Designing a nanobody against arsenate reductase

This site on arsenate reductase from Bacteroidota poses a problem of mixed chemistry. Its helices and loops set leucines, methionines and aromatic rings beside acidic side chains and polar backbone groups. A binder has to cover nonpolar surface while compensating any polar group that it cuts off from water.

The target sequence is: MTITVWHLSTCSTCSRILKELGLSDSNATLKDIKTDPVTKEELESMKANVGSYKALINGRSMQFRTMDKKARDLGEDEAKELLLSHYAFLKRPVIKIDDTYFVGNSKKIVAAAKSKLNHD

The starting nanobody is: EVQLVESGGGLVQAGGSLRLSCAASGFTFIYFAMGWYRQAPGKQRVVVASIFDGEPPEYPDSVKGRFTISRDNAKNTVYLQMNSLKPEDTAVYYCAKVTYARGAEDHWGQGTQVTVSS

Computed backbone of the complex, before any changes:
């Protein structure tokens, strides 16, 4: 079982989820998305797994107020451009367990990740 | 096509001031961090200022308090105000579109020479 986590170390929600899943003190690879930028290839793999770039967008980023735009109104090309431009736009955590991605902090996603971890 | 055109370089006496401008086109300007970099002869290109809307500008200690980056999103232009110039500030200054994701390309202008004489 290979586990990679893209997170933001200053995000308390990320820290709580990692602790809940037992990933804070594990052999999982932890990557802070600010100091260890995602690669273009990693973003493409995430998009392929979840079905869209828009699904990867952190809609609560303060930068959306600066742009006077809502995440729900993005096209796919715009969402890709934003994800390439700055770490603030990527949902976190992103948890990869083998070939499966779990993106974001919803209870449903966290529960699904926990279920996958328990079926090793 | 991404285009970045620097201007405002020149010869200035130590203690003087200079304002660099960079006209940007070919991309959605407000989405990206912009930066100023410099390269002295025989040295690596290094960042001297960066700006992303919604965050404070960032500077290395060597220029902090002397250099100010700003941007005009209506004109797709980024500026570098350089005050209290020193001979060690002599370099080619480059404007850059800075892309966060690795494996995606940063884009650079052709650069503008700044020479600070004693």
């Amino acid at each position: 079982m290979t586990i990679t986590v893209w997170h933001l170390s200053t995000c308390s929600t990320c820290s709580r989820i990692l602790k809940e899943l037992g990933l804070s003190d594990s052999n999982a690879t932890l990557k802070d998305i600010k100091t260890d930028p995602v690669t273009k290839e990693e973003l493409e793999s995430m998009k392929a797994n979840v079905g869209s770039y828009k699904a990867l967008i952190n809609g609560r980023s303060m930068q959306f107020r600066t742009m006077d735009k809502k995440a729900r109104d993005l096209g796919e090309d715009e969402a890709k451009e934003l994800l390439l431009s700055h770490y603030a736009f990527l949902k976190r955590p992103v948890i990869k367990i083998d070939d499966t991605y779990f993106v974001g902090n919803s209870k449903k996603i966290v529960a699904a990740a926990k279920s996958k971890l328990n079926h090793d | 096509e991404v285009q970045l055109v620097e201007s405002g370089g020149g010869l200035v006496q130590a203690g003087g001031s200079l304002r660099l401008s960079c006209a940007a086109s070919g991309f959605t300007f407000i989405y990206f961090a912009m930066g100023w970099y410099r390269q002295a002869p025989g040295k690596q290109r290094v960042v001297v200022a960066s700006i992303f809307d919604g965050e404070p500008p960032e500077y290395p200690d060597s220029v902090k308090g002397r250099f100010t980056i700003s941007r005009d999103n209506a004109k797709n232009t980024v500026y570098l105000q350089m005050n209290s110039l020193k001979p060690e500030d002599t370099a080619v200054y480059y404007c850059a579109k800075v892309t966060y994701a690795r494996g995606a390309e940063d884009h650079w202008g052709q650069g503008t020479q700044v020479t600070v004489s004693s």

All structures and binding outcomes here are computed predictions, not laboratory measurements. Residues are numbered sequentially along each chain, without an antibody numbering scheme. Every replacement is in the binder, and each mutant is compared with the working design, the best one so far.

1. In CDR2, D53 only grazes the target's Q63 and T66. If the budget covers only mutants that improve binding, does D53I qualify? It does: predicted binding rises sharply, and D53I enters the working design. The isoleucine rests against both residues, and a backbone hydrogen bond links it to Q63. A nonpolar side chain probably lies more easily on this uncharged patch than a carboxylate, which is costly to strip of water.

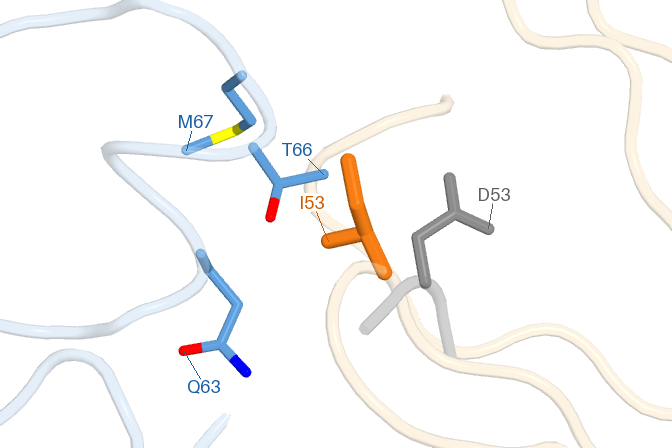
D53I is shown with the old side chain in gray, the new one in orange, and target residues Q63, T66 and M67 in blue. Each close-up shows one of several predicted models, with close polar atoms joined by dashes; the text follows the consensus of the predictions, so the two can differ.

2. F52 in CDR2 contacts the target's Q63, H86 and F89. R102 in CDR3 forms a salt bridge with target D36, touches P37 and T39, and pairs its backbone with those of V38 and K40. Is it true that F52I+R102A would leave binding unaffected? No, predicted binding drops steeply, and the pair is discarded. The mutant cannot be placed reliably on the target. Losing the ring, the charge or both could be responsible.

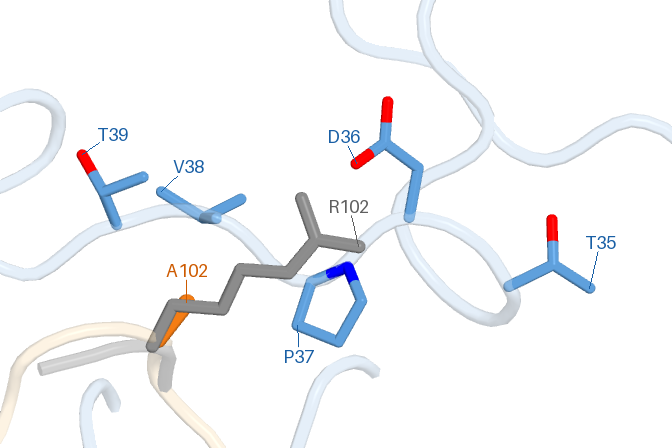
R102A is shown near target residues D36, P37, V38 and T39.

3. Y31 in CDR1 lies against the target's M67, E78, E81 and L82, with a hydrogen bond to E78 and a backbone hydrogen bond to S85. How is binding affected by Y31F? Positively, by prediction, so F31 is carried forward. The ring gives up E78, keeps the other contacts and reaches target K69. The hydroxyl's bond may not repay the cost of taking polar groups out of water.

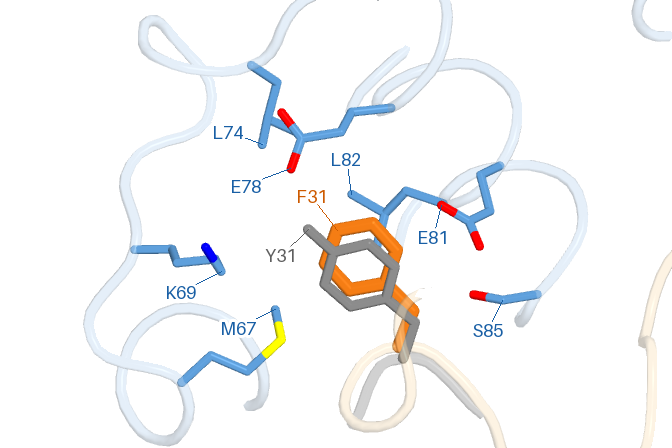
Y31F is shown among target residues M67, K69, E78, E81 and L82.

4. Y100 in CDR3 sits among the target's I33, P37, V38 and L84 through Y87. It hydrogen-bonds to the backbone of I33 and V38, and its own backbone pairs with that of L84. If you tried Y100R, what would you anticipate? The prediction is a large decline, and Y100 stays. No dependable bound structure emerges, but a flexible, charged side chain plausibly substitutes poorly for a ring in these largely nonpolar surroundings.

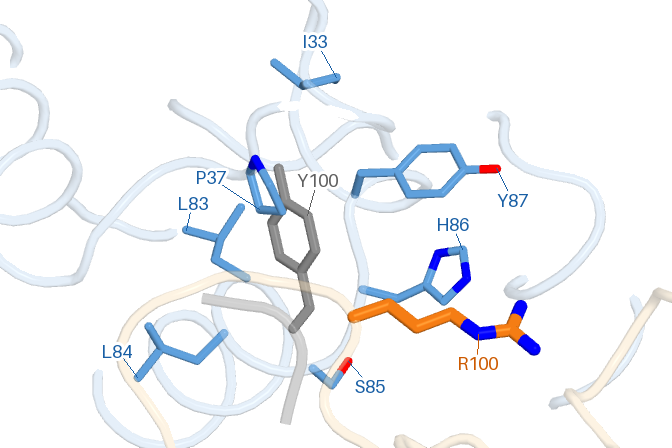
Y100R is shown with target residues I33, P37, L84, H86 and Y87.

5. F31 touches the target's M67, K69, E81 and L82 and has a backbone hydrogen bond to S85. Were the binder to carry F31N, how would it fare? It is predicted to do far worse than the working design, which keeps F31. Asparagine hydrogen-bonds to target E78 and E81 and retains L82 and S85, but loses M67 and K69. The binder's T28 also loses its backbone bond to E81. The new polar bonds apparently cannot make up for the ring's packing.

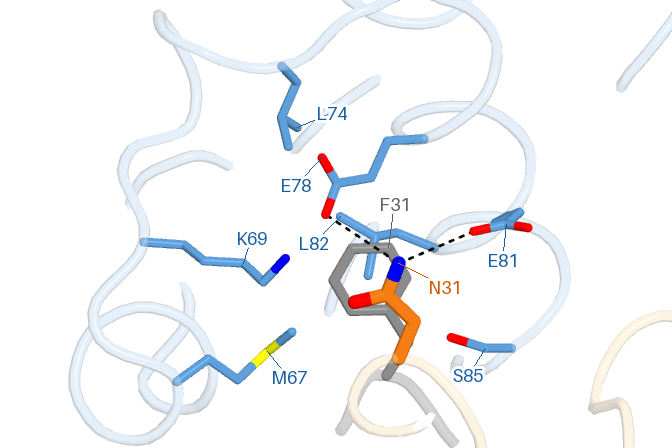
F31N is shown with target residues M67, K69, E78, E81 and L82.

6. G54 in CDR2 makes only faint contact with the target's M62 and T66. Does G54I merit a share of a budget reserved for better binders? It does not: computed binding falls a long way, and glycine remains. Isoleucine meets target M62, Q63 and T66, but the binder's F52 loses Q63 and H86, and its F31 loses K69. The added bulk, or the loss of glycine's backbone freedom, may unseat these rings.

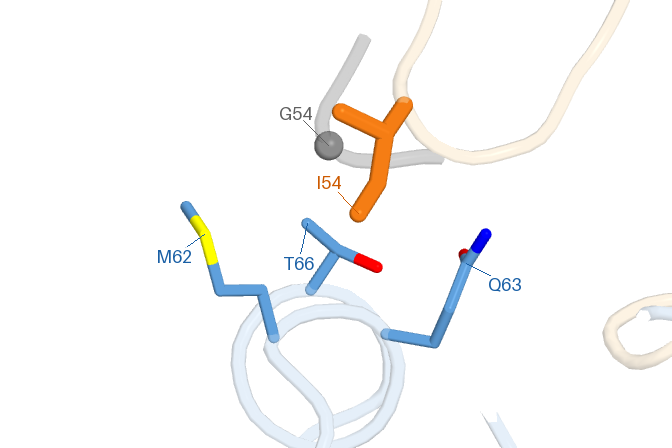
G54I is shown beside target residues M62, Q63 and T66.

7. V98 in CDR3 just brushes target S85, while Y100 spans the target's I33 loop and the stretch from L84 to Y87. Is it true that V98L+Y100I would make no difference? No, modelled binding is far weaker, and neither replacement is kept. The bound arrangement is too uncertain to read contacts from. Removing the tyrosine is a plausible cause, although this mutant cannot separate the two effects.

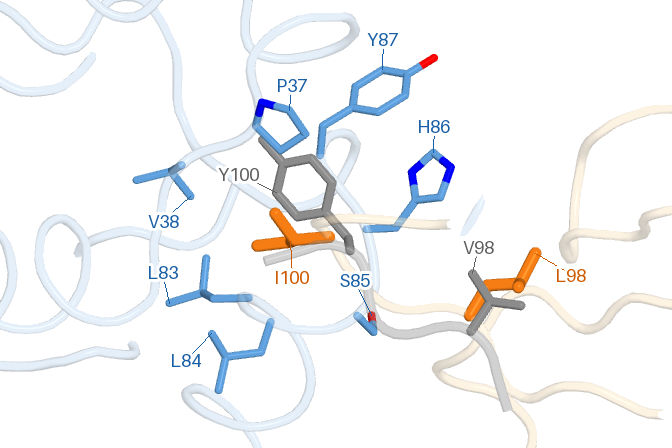
V98L+Y100I is shown with target residues P37, V38 and L83 through Y87.

8. T99 in CDR3 lightly touches the target's L84 and S85. How does T99I affect binding? Negatively, according to the prediction, so threonine is retained. Isoleucine only skims L84, giving up a hydroxyl for no evident gain in packing. So small a change in contacts does not really explain the decline.

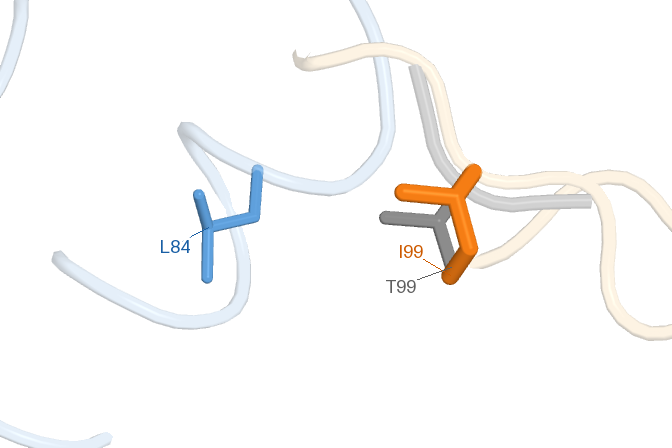
T99I is shown next to target residue L84.

9. Y100 has backbone pairing with target L84 as well as contacts with I33, P37, V38 and S85 through Y87. What would you expect from trying Y100K? A steep decline is predicted, and the working design stands. Lysine touches target H86 and makes a backbone bond with S85, but the I33 loop contacts vanish, as does the backbone bond from binder A101 to L84. As with arginine, a charged chain seems ill suited to the ring's place.

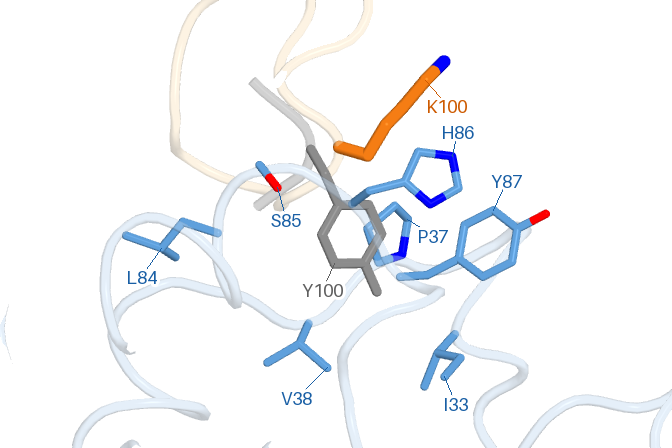
Y100K is shown with target residues I33, P37, V38 and L84 through Y87.

10. F31 lies against the target's M67, K69, E81 and L82. How would a binder carrying F31T compare with the working design? It is expected to bind far worse and is set aside. Its position on the target cannot be modelled with confidence. Threonine, like asparagine, is probably too small and polar to cover the surface that a ring covers.

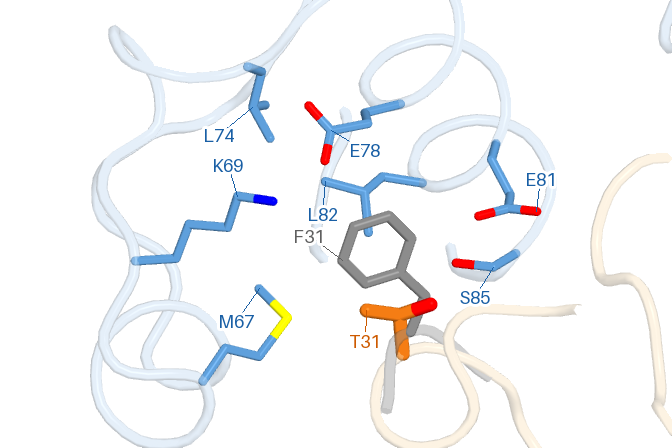
F31T is shown among target residues M67, K69, E81, L82 and S85.

11. T99 has only marginal contact with target L84 and S85. With funds for improvements alone, does T99Y qualify? It does not; predicted binding goes down, and T99 stays. Tyrosine contacts target E81 and L84 and hydrogen-bonds to E81. Gains elsewhere include a salt bridge from binder K97 to E81, but binder T28 loses its hydrogen bonds to that glutamate, and F31 loses touch with it. The new interactions may simply displace better ones.

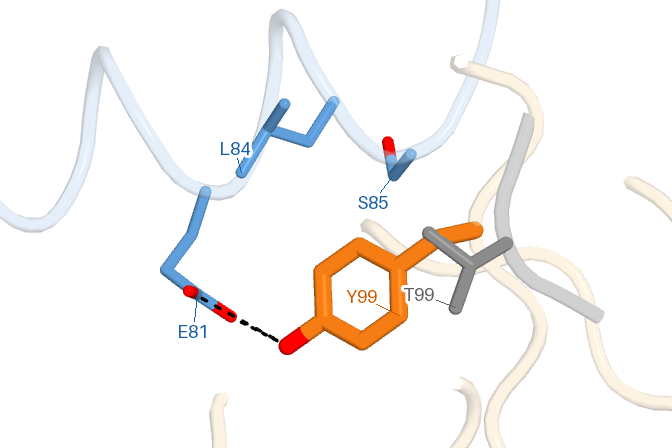
T99Y is shown beside target residues E81, L84 and S85.

12. Y100 fills the space between the target's I33, P37 and V38 and the segment around H86. Is it true that Y100G would leave binding as it is? No, computed binding drops, though less than with arginine or lysine, and the mutant is not adopted. Glycine makes backbone bonds with target L84 and S85, but the ring's contacts are gone and binder R102 loses P37. An empty space with intact backbone pairing may cost less than an ill-fitting side chain.

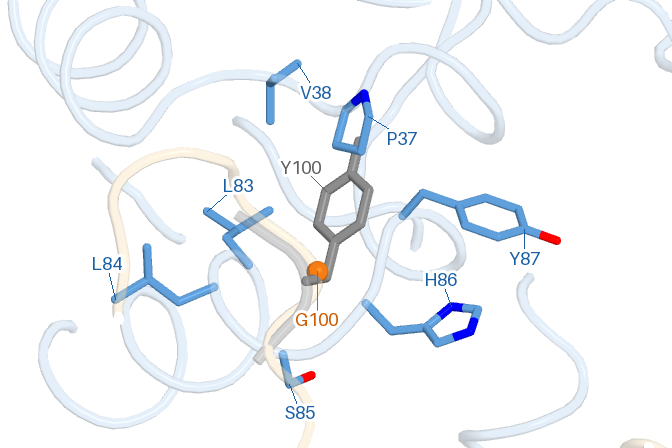
Y100G is shown with target residues P37, V38, L84, S85 and H86.

13. F32 in CDR1 leans on the target's E81 and S85, while R102 engages the stretch from D36 to K40. How is binding affected by F32Y+R102A? Very negatively, in the prediction, so both original residues remain. Y32 keeps the ring's contacts and adds a hydrogen bond to E81, while binder T28 loses its backbone bond there. A102 holds on to P37, V38 and T39 but loses the D36 salt bridge and the K40 backbone bond. Those losses are a reasonable suspect, though neither replacement is tested alone.

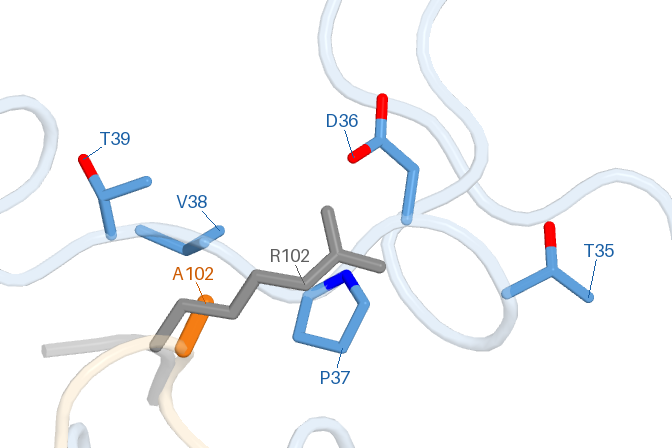
R102A is shown alongside target residues T35 through T39.

14. Y100 touches target I33, P37, V38 and L84 through Y87, with hydrogen bonds to the backbone on both sides. If you tried Y100I by itself, what would you anticipate? A large decline is computed, and tyrosine is kept. Isoleucine reaches only P37 and H86 and makes none of those bonds, perhaps because its branched shape disturbs the backbone pairing without filling the ring's space. Y100I could therefore suffice to explain mutant 7.

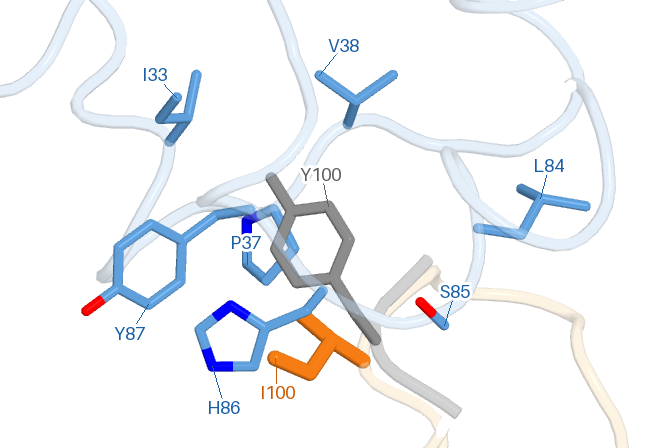
Y100I is shown with target residues I33, P37, V38, H86 and Y87.

15. I30 in CDR1 contacts only target M67, while Y100 bridges the target's I33 loop and L84 through Y87. Were the binder to carry I30W+Y100W, how would it fare? Far better, by prediction, and both replacements join the working design. W30 spreads across target Q63, F64, M67, K69 and F89, while binder F31 relinquishes M67 and K69. W100 contacts target I33, P37, V38, L83, H86 and Y87, hydrogen-bonds to the I33 backbone, and pairs its backbone with L84 and S85. The binder's F52 also gains A88, and its framework residue N73 gains M67. The larger rings probably cover the site more fully, but their separate contributions are unknown.

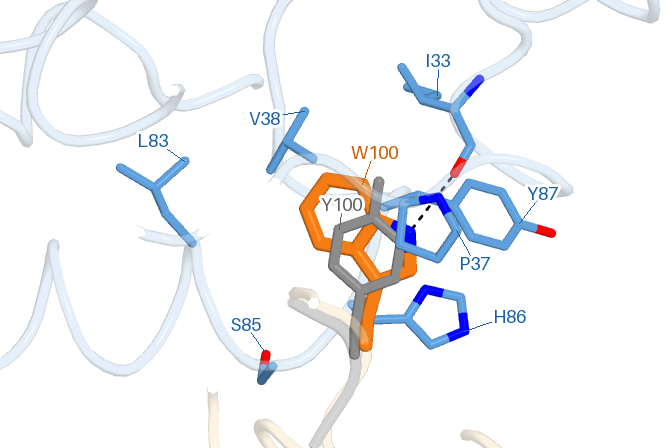
Y100W is shown among target residues I33, P37, V38, L83, H86 and Y87.

16. F32 rests against the target's E81 and S85. On a budget limited to stronger binders, does F32H qualify? It does not: predicted binding falls sharply, and F32 stays. Histidine touches the same residues, while contact with target F89 passes from binder W30 to F31. The smaller, more polar ring may shift how CDR1 sits, but the contacts do not account for the size of the loss.

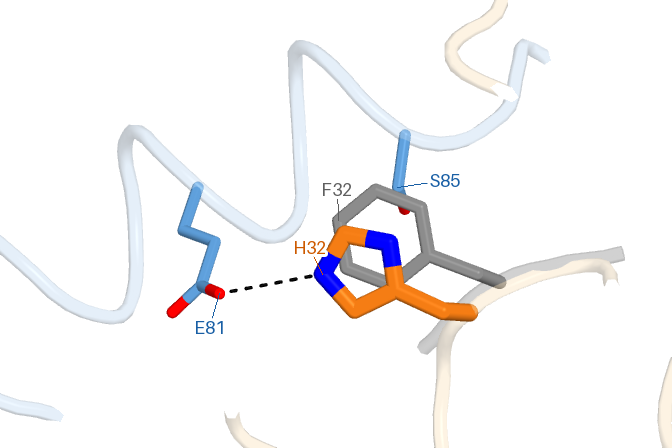
F32H is shown next to target residues E81 and S85.

The best design overall is mutant 15, which carries I30W+Y31F+D53I+Y100W. It is predicted to bind far better than the starting nanobody, and its interface is modelled with confidence.

Its sequence is: EVQLVESGGGLVQAGGSLRLSCAASGFTFWFFAMGWYRQAPGKQRVVVASIFIGEPPEYPDSVKGRFTISRDNAKNTVYLQMNSLKPEDTAVYYCAKVTWARGAEDHWGQGTQVTVSS

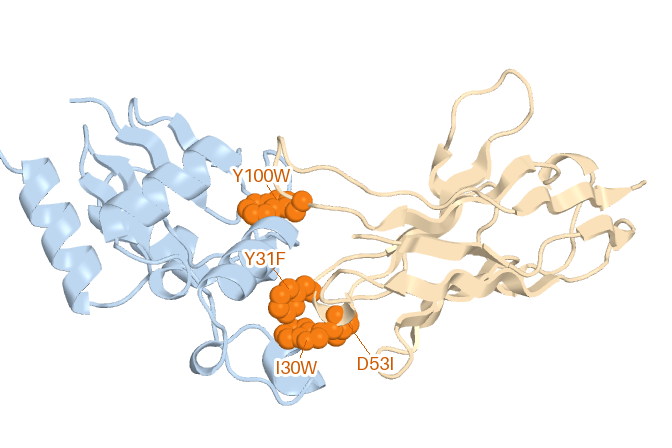
The whole final complex is shown with the target in pale blue, the binder in pale orange, and side chains that differ from the start as orange spheres.

Against this target, the predictions favor aromatic packing supported by backbone hydrogen bonds. In CDR3, binder position 100 wants a large ring that can also donate a hydrogen bond, tyrosine or the tryptophan of the best design. Charged or branched replacements fare worse there than glycine. The backbone of binder residues 100 to 102 pairs with target L84, S85, V38 and K40. R102, with its salt bridge to target D36, looks worth keeping, although the evidence comes only from paired replacements.

In CDR1, the favored arrangement is W30, tested only together with W100, followed by phenylalanines at 31 and 32. In CDR2, it is a retained F52, a nonpolar isoleucine at 53 and glycine at 54. The predictions argue against small polar residues at 31, histidine at 32, and extra bulk at 54 or 99. They also warn against chasing hydrogen bonds to the target's E78 and E81 at the expense of existing contacts, since a new bond helps only when it is worth more than what it displaces.